# An antibody Fv against a Thermotogota DUF503 domain-containing protein

Target, a DUF503 domain-containing protein from Thermotogota (possibly a single domain of it): MNIGVVNLRVRLFGVRSLKEKRGILRRLMNDLRKKYNISISEVGAHDSKNFFEIGIAMVNTDKAFIEKVFDAIIDYLELYPGMEVEEAEREVW

Starting Fv: VH: QVQLVQSGAEVKKPGASVKVSCKAFGYTLTSYAIHWVRQAPGQGLEWVGWINPQNGKTNYAQKFQGRVTMTRDTSISTAYMELSRLRSDDTAVYYCARLEHDELALDIWGQGTMVTVSS VL: DIQMTQSPSSVSASVGDRVTIACRASESVGNLLNWYQQRPGKAPQLLIYAASSLQSGVPSRFSGSGSGTDFTLTINSLQPEDFATYYCQQALSRPSTFGGGTKLEIK

Numbering runs sequentially along each chain and follows no antibody scheme. Binder residues are marked VH or VL, and all others belong to the target.

The site combined a helical surface, including K35, Y36, F65, K68, D75, Y76, E78 and L79, with the loop from Y80 to G82. In the starting design, VH A33, VH W50, VH L99 and VH H101 gathered around L79, while VL L32 and VL L92 lay against Y36. Salt bridges joined VH K57 to E78, VL E27 to K68, and VL R94 to D75.

All structures and binding effects described here came from computation, with none measured in an experiment. Each variant was made from the current lead, the best design up to that point, beginning with the starting Fv.

## CDR-L1 and CDR-L3

The first variant carried VL V29I. Relative to the current lead, its predicted affinity was essentially neither raised nor lowered. Neither valine nor the slightly larger isoleucine made a lasting target contact from this CDR-L1 position, so the added methyl group apparently had nothing to engage. The mutation was not kept.

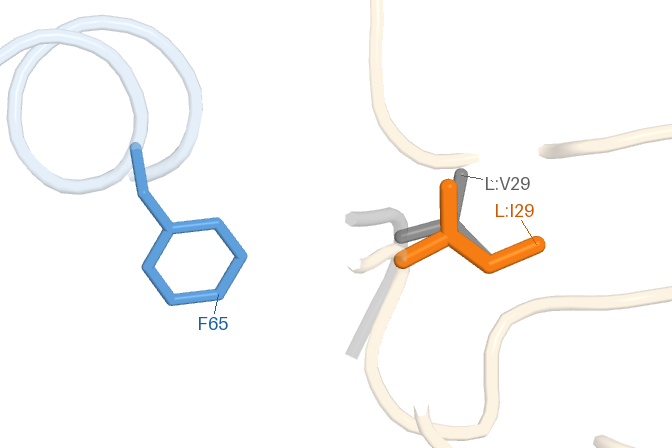
VL V29I near target F65, with the old side chain in gray, the new one in orange and the target in blue. In every panel, a dashed line is a polar contact in that particular model; a bond that most other predictions lack is treated as absent in the text.

Computationally, the binder carrying VL L92P bound very unfavorably compared with the current lead, and it was dropped. The CDR-L3 leucine had rested against Y36, whereas the proline variant could not be placed reliably on the target. Proline has less reach and restricts the backbone, so lost packing or a distorted loop could have been responsible.

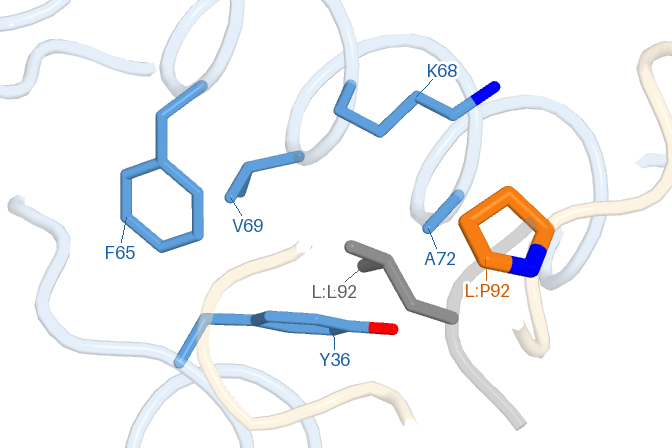
VL L92P with target Y36, F65, K68, V69 and A72.

## CDR-H1 and CDR-H2 around E78 and P81

Versus the current lead, VH T30I was predicted to bind about equally well. The CDR-H1 threonine only grazed P81, and isoleucine made no persistent contact. Extra hydrophobic surface probably offered little so far out on the rim, and the lead stayed as it was.

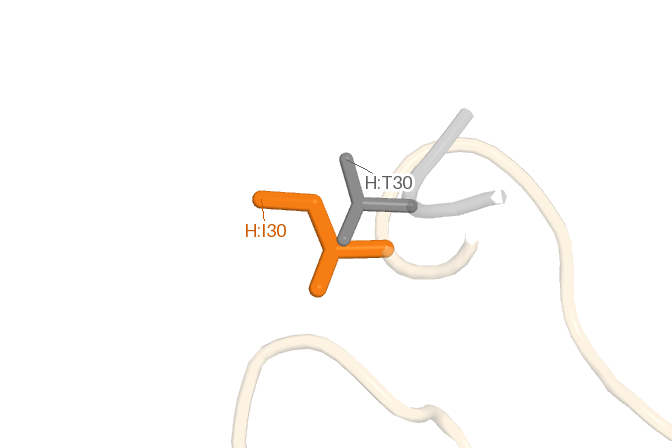
VH T30I, with no target residue close enough to be drawn.

The neighboring mutation, VH S31V, left the modelled affinity about level with that of the current lead. Serine and valine both just brushed P81, so the more hydrophobic side chain gained no real packing on the proline ring. Serine was retained.

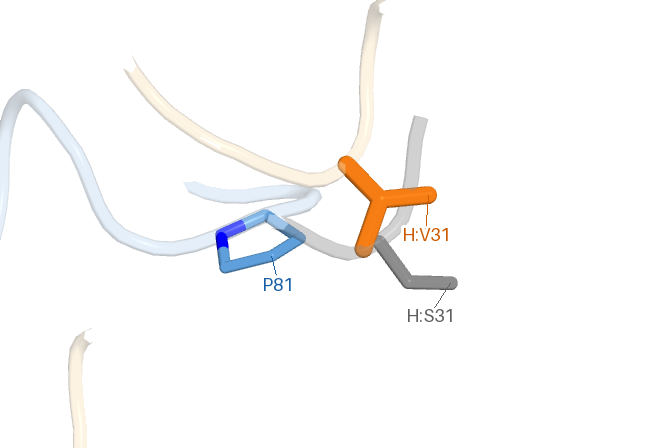
VH S31V with target P81.

In the calculations, the binder carrying VH Q54L bound comparably to the current lead and did not replace it. The CDR-H2 glutamine lay against P81 and hydrogen-bonded to the backbone of G82. Leucine preserved the packing but had no polar group for the hydrogen bond. That bond may have been worth little, as is common where water can take its place.

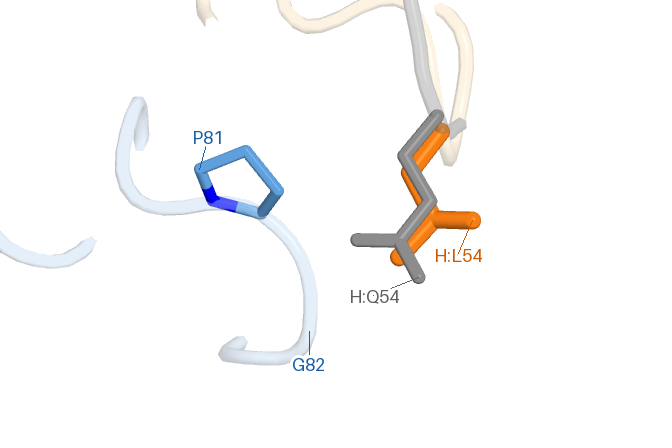
VH Q54L with target P81 and G82.

Against the current lead, VH K57Y was predicted to bind worse and was set aside. The CDR-H2 lysine had formed a salt bridge with E78, while tyrosine instead leaned on E84 and hydrogen-bonded to it. Elsewhere, VH N52 gained packing with L79, VH L104 met Y36, and VH D102 formed a salt bridge with K35. These additions did not rescue the variant, which suggested that a positive charge beside the acidic E78 and E84 was worth more.

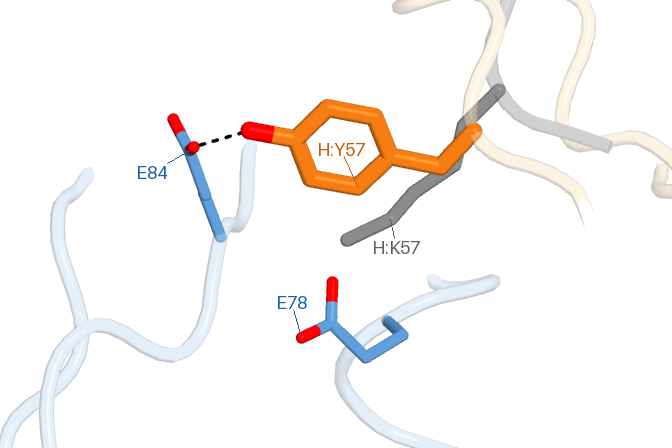
VH K57Y with target E78 and E84.

## CDR-H3 and the adjoining CDR-H1

Next came VH D102R in CDR-H3. Relative to the current lead, computed affinity was little changed. Aspartate had sat close to the like-charged D31, and arginine turned that pairing into a salt bridge while keeping the backbone hydrogen bond to K35. Meanwhile, VH Q54 lost its hydrogen bond to the G82 backbone. The new ion pair may only have repaid the cost of desolvating and ordering a long side chain. The mutation was not adopted.

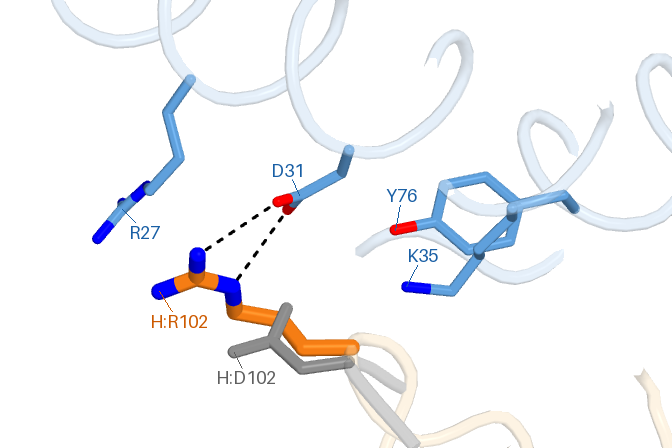
VH D102R with target R27, D31, K35 and Y76.

As modelled, the binder carrying VH L99V bound far less favorably than the current lead and was discarded. This CDR-H3 leucine had been part of the cluster around L79, and with valine no dependable bound structure emerged. Valine is also hydrophobic, but it is shorter and branches next to the backbone, so reach and shape probably mattered here.

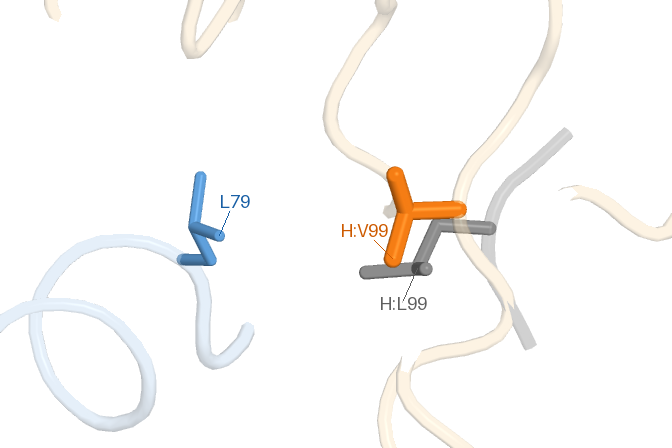
VH L99V with target L79.

Versus the current lead, VH L104K was expected to bind far worse, so leucine stayed. It had lain against K35 and Y76, and the lysine variant gave no trustworthy arrangement of the complex. A likely explanation was that lysine put a charge where nonpolar packing had been, next to the already positive K35.

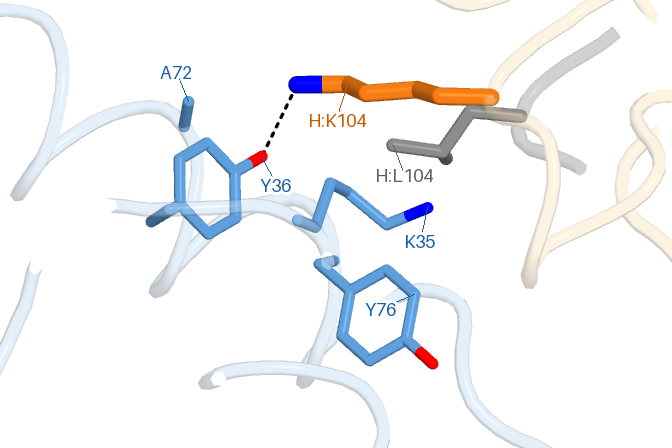
VH L104K with target K35, Y36, A72 and Y76.

Back in CDR-H1, VH Y32M neither raised nor lowered the predicted affinity appreciably relative to the current lead. Tyrosine had only skimmed P81, and methionine held no stable contact, although VH N52 picked up packing with L79. The aromatic ring seemed to contribute little to the interface, and the lead was unchanged.

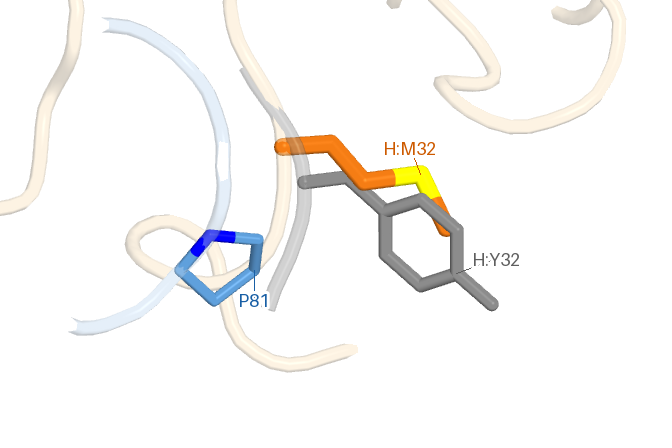
VH Y32M with target P81.

## VL beside K68 and Y36

Computationally, the binder carrying VL S93K bound much less favorably than the current lead and was rejected. The small CDR-L3 serine had made glancing contact with K68, and with lysine the binding geometry became uncertain. Repulsion between the two lysines, or crowding by the longer side chain, could account for the result.

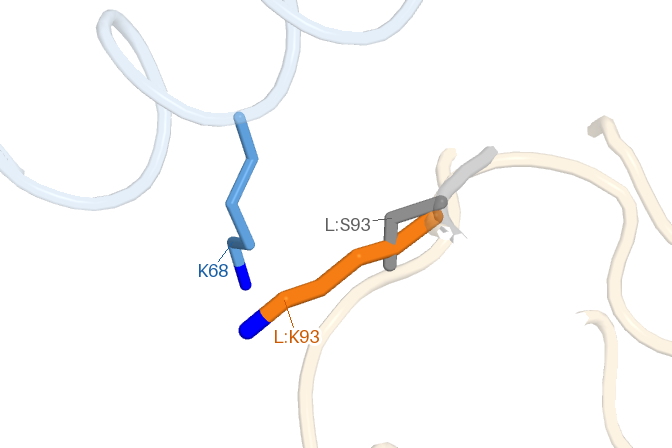
VL S93K with target K68.

Compared with the current lead, VL L32V was predicted to bind far worse and was not taken forward. The CDR-L1 leucine had pressed against Y36, while the valine variant yielded no reliable complex to inspect. The shorter side chain may have fallen short of the tyrosine ring.

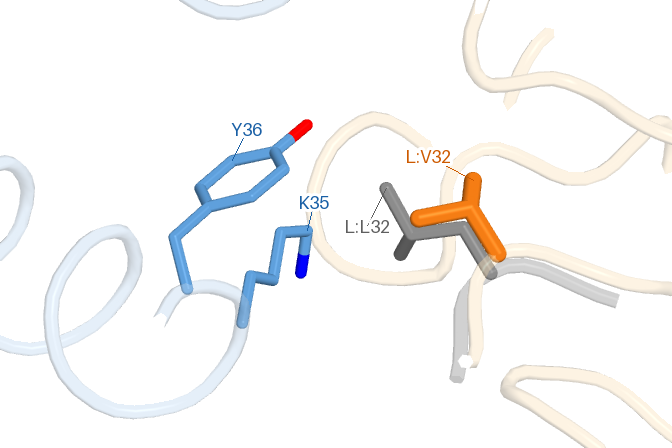
VL L32V with target K35 and Y36.

## CDR-H2 and the surroundings of L79

The next variant carried VH P53T. Relative to the current lead, its predicted affinity was raised, and it became the new lead. Neither proline nor threonine touched the target consistently, so the contacts did not explain the gain. Removing the proline may have let CDR-H2 settle into a more suitable shape.

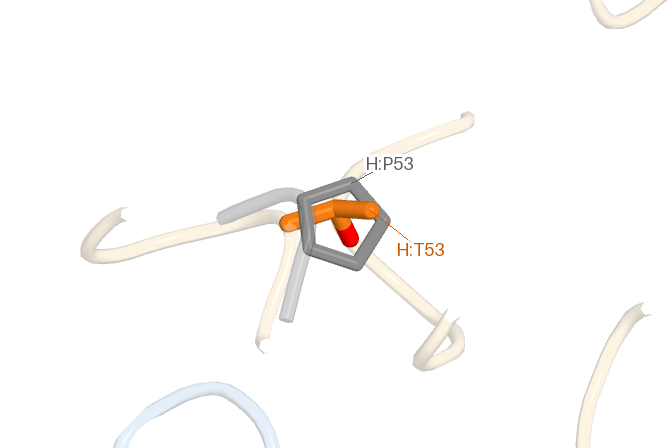
VH P53T, with no target residue near enough to be shown.

In the calculations, the binder that added VH W50N bound favorably compared with the current lead, and the mutation was carried forward with VH P53T. Tryptophan had lain against both E78 and L79 in that lead, whereas asparagine touched only L79. VH H101 gained a backbone hydrogen bond to K35 and VL L92 gained packing with K68, while VL R94 lost its packing with D75 but kept the salt bridge. With changes spread over both chains, removing the bulky ring may have let the Fv seat itself differently.

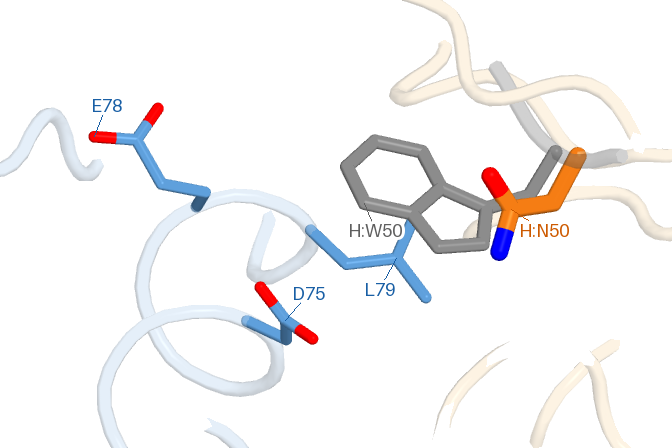
VH W50N with target D75, E78 and L79.

## VL along the helical surface

Versus the current lead, now bearing both VH mutations, VL R94L was predicted to bind far worse and was dropped. The CDR-L3 leucine still touched D75 but could not reproduce arginine's salt bridge. VL L92 traded its contact with Y36 for one with V69, VL L32 lost K35, and VH H101 lost L79. The charge pair therefore seemed to help position the wider interface.

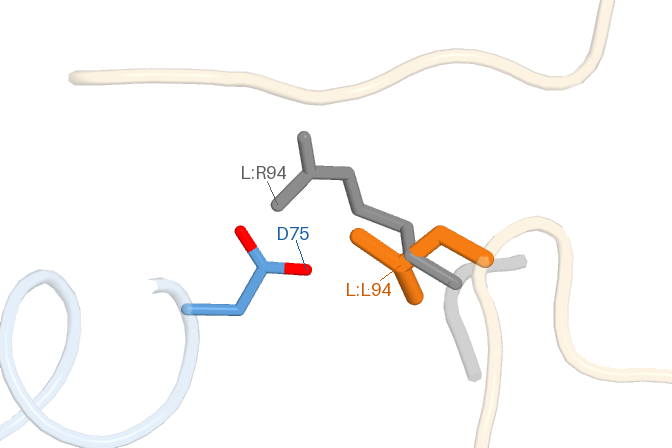
VL R94L with target D75.

Then came VL G30L in CDR-L1. Relative to the current lead, predicted affinity was greatly raised, and the mutation was kept. Glycine had made no lasting target contact, while leucine reached both Y36 and F65. VL E27 also gained packing with K68, although the VH H101 backbone hydrogen bond to K35 and the VL L92 contact with K68 disappeared. Covering the two aromatic side chains with a nonpolar one was the likeliest source of the gain.

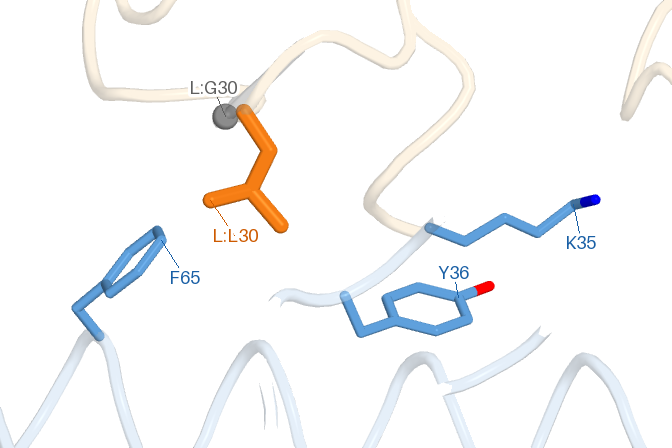
VL G30L with target K35, Y36 and F65.

## The whole interface

The best design overall combined VH P53T, VH W50N and VL G30L. It was predicted to bind far better than the starting Fv, and its interface was modelled with confidence.

Final Fv: VH: QVQLVQSGAEVKKPGASVKVSCKAFGYTLTSYAIHWVRQAPGQGLEWVGNINTQNGKTNYAQKFQGRVTMTRDTSISTAYMELSRLRSDDTAVYYCARLEHDELALDIWGQGTMVTVSS VL: DIQMTQSPSSVSASVGDRVTIACRASESVLNLLNWYQQRPGKAPQLLIYAASSLQSGVPSRFSGSGSGTDFTLTINSLQPEDFATYYCQQALSRPSTFGGGTKLEIK

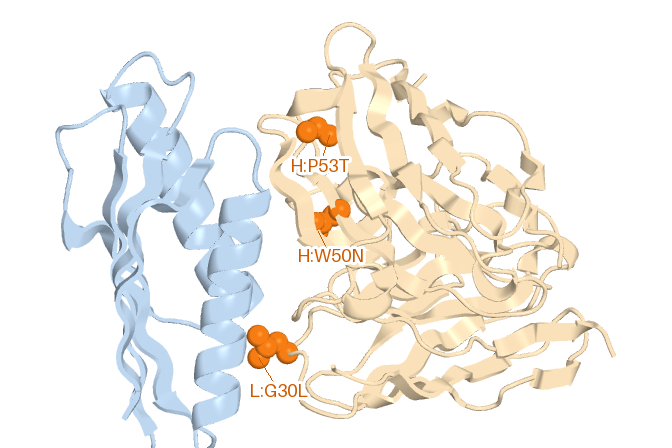
The final complex, with the target in pale blue, the binder in pale orange and the side chains from VH W50N, VH P53T and VL G30L as orange spheres.

The predictions favored nonpolar side chains with enough reach to cover two patches of the target. On the aromatic patch, VL L30, VL L32 and VL L92 met Y36, with VL L30 extending to F65 and VH L104 covering nearby K35 and Y76. At L79, they favored VH L99, accompanied by VH A33, VH N50 and VH N52. In CDR-H2, asparagine was preferred to tryptophan at VH 50, and threonine to proline at VH 53, the latter without direct contact.

Around these patches, the predictions favored positive side chains facing the acidic residues: VL R94 at D75, and VH K57 at E78 and, in the final complex, E84. VL E27 remained paired with K68 but was never varied. A new salt bridge to D31 brought no clear benefit, nor did hydrophobic substitutions along the P81 rim. The changes to avoid were shortening VH L99 or VL L32 to valine, putting proline at VL 92, removing the charge at VL 94 or VH 57, and placing lysine at VH 104 or VL 93, beside the target's own K35 and K68.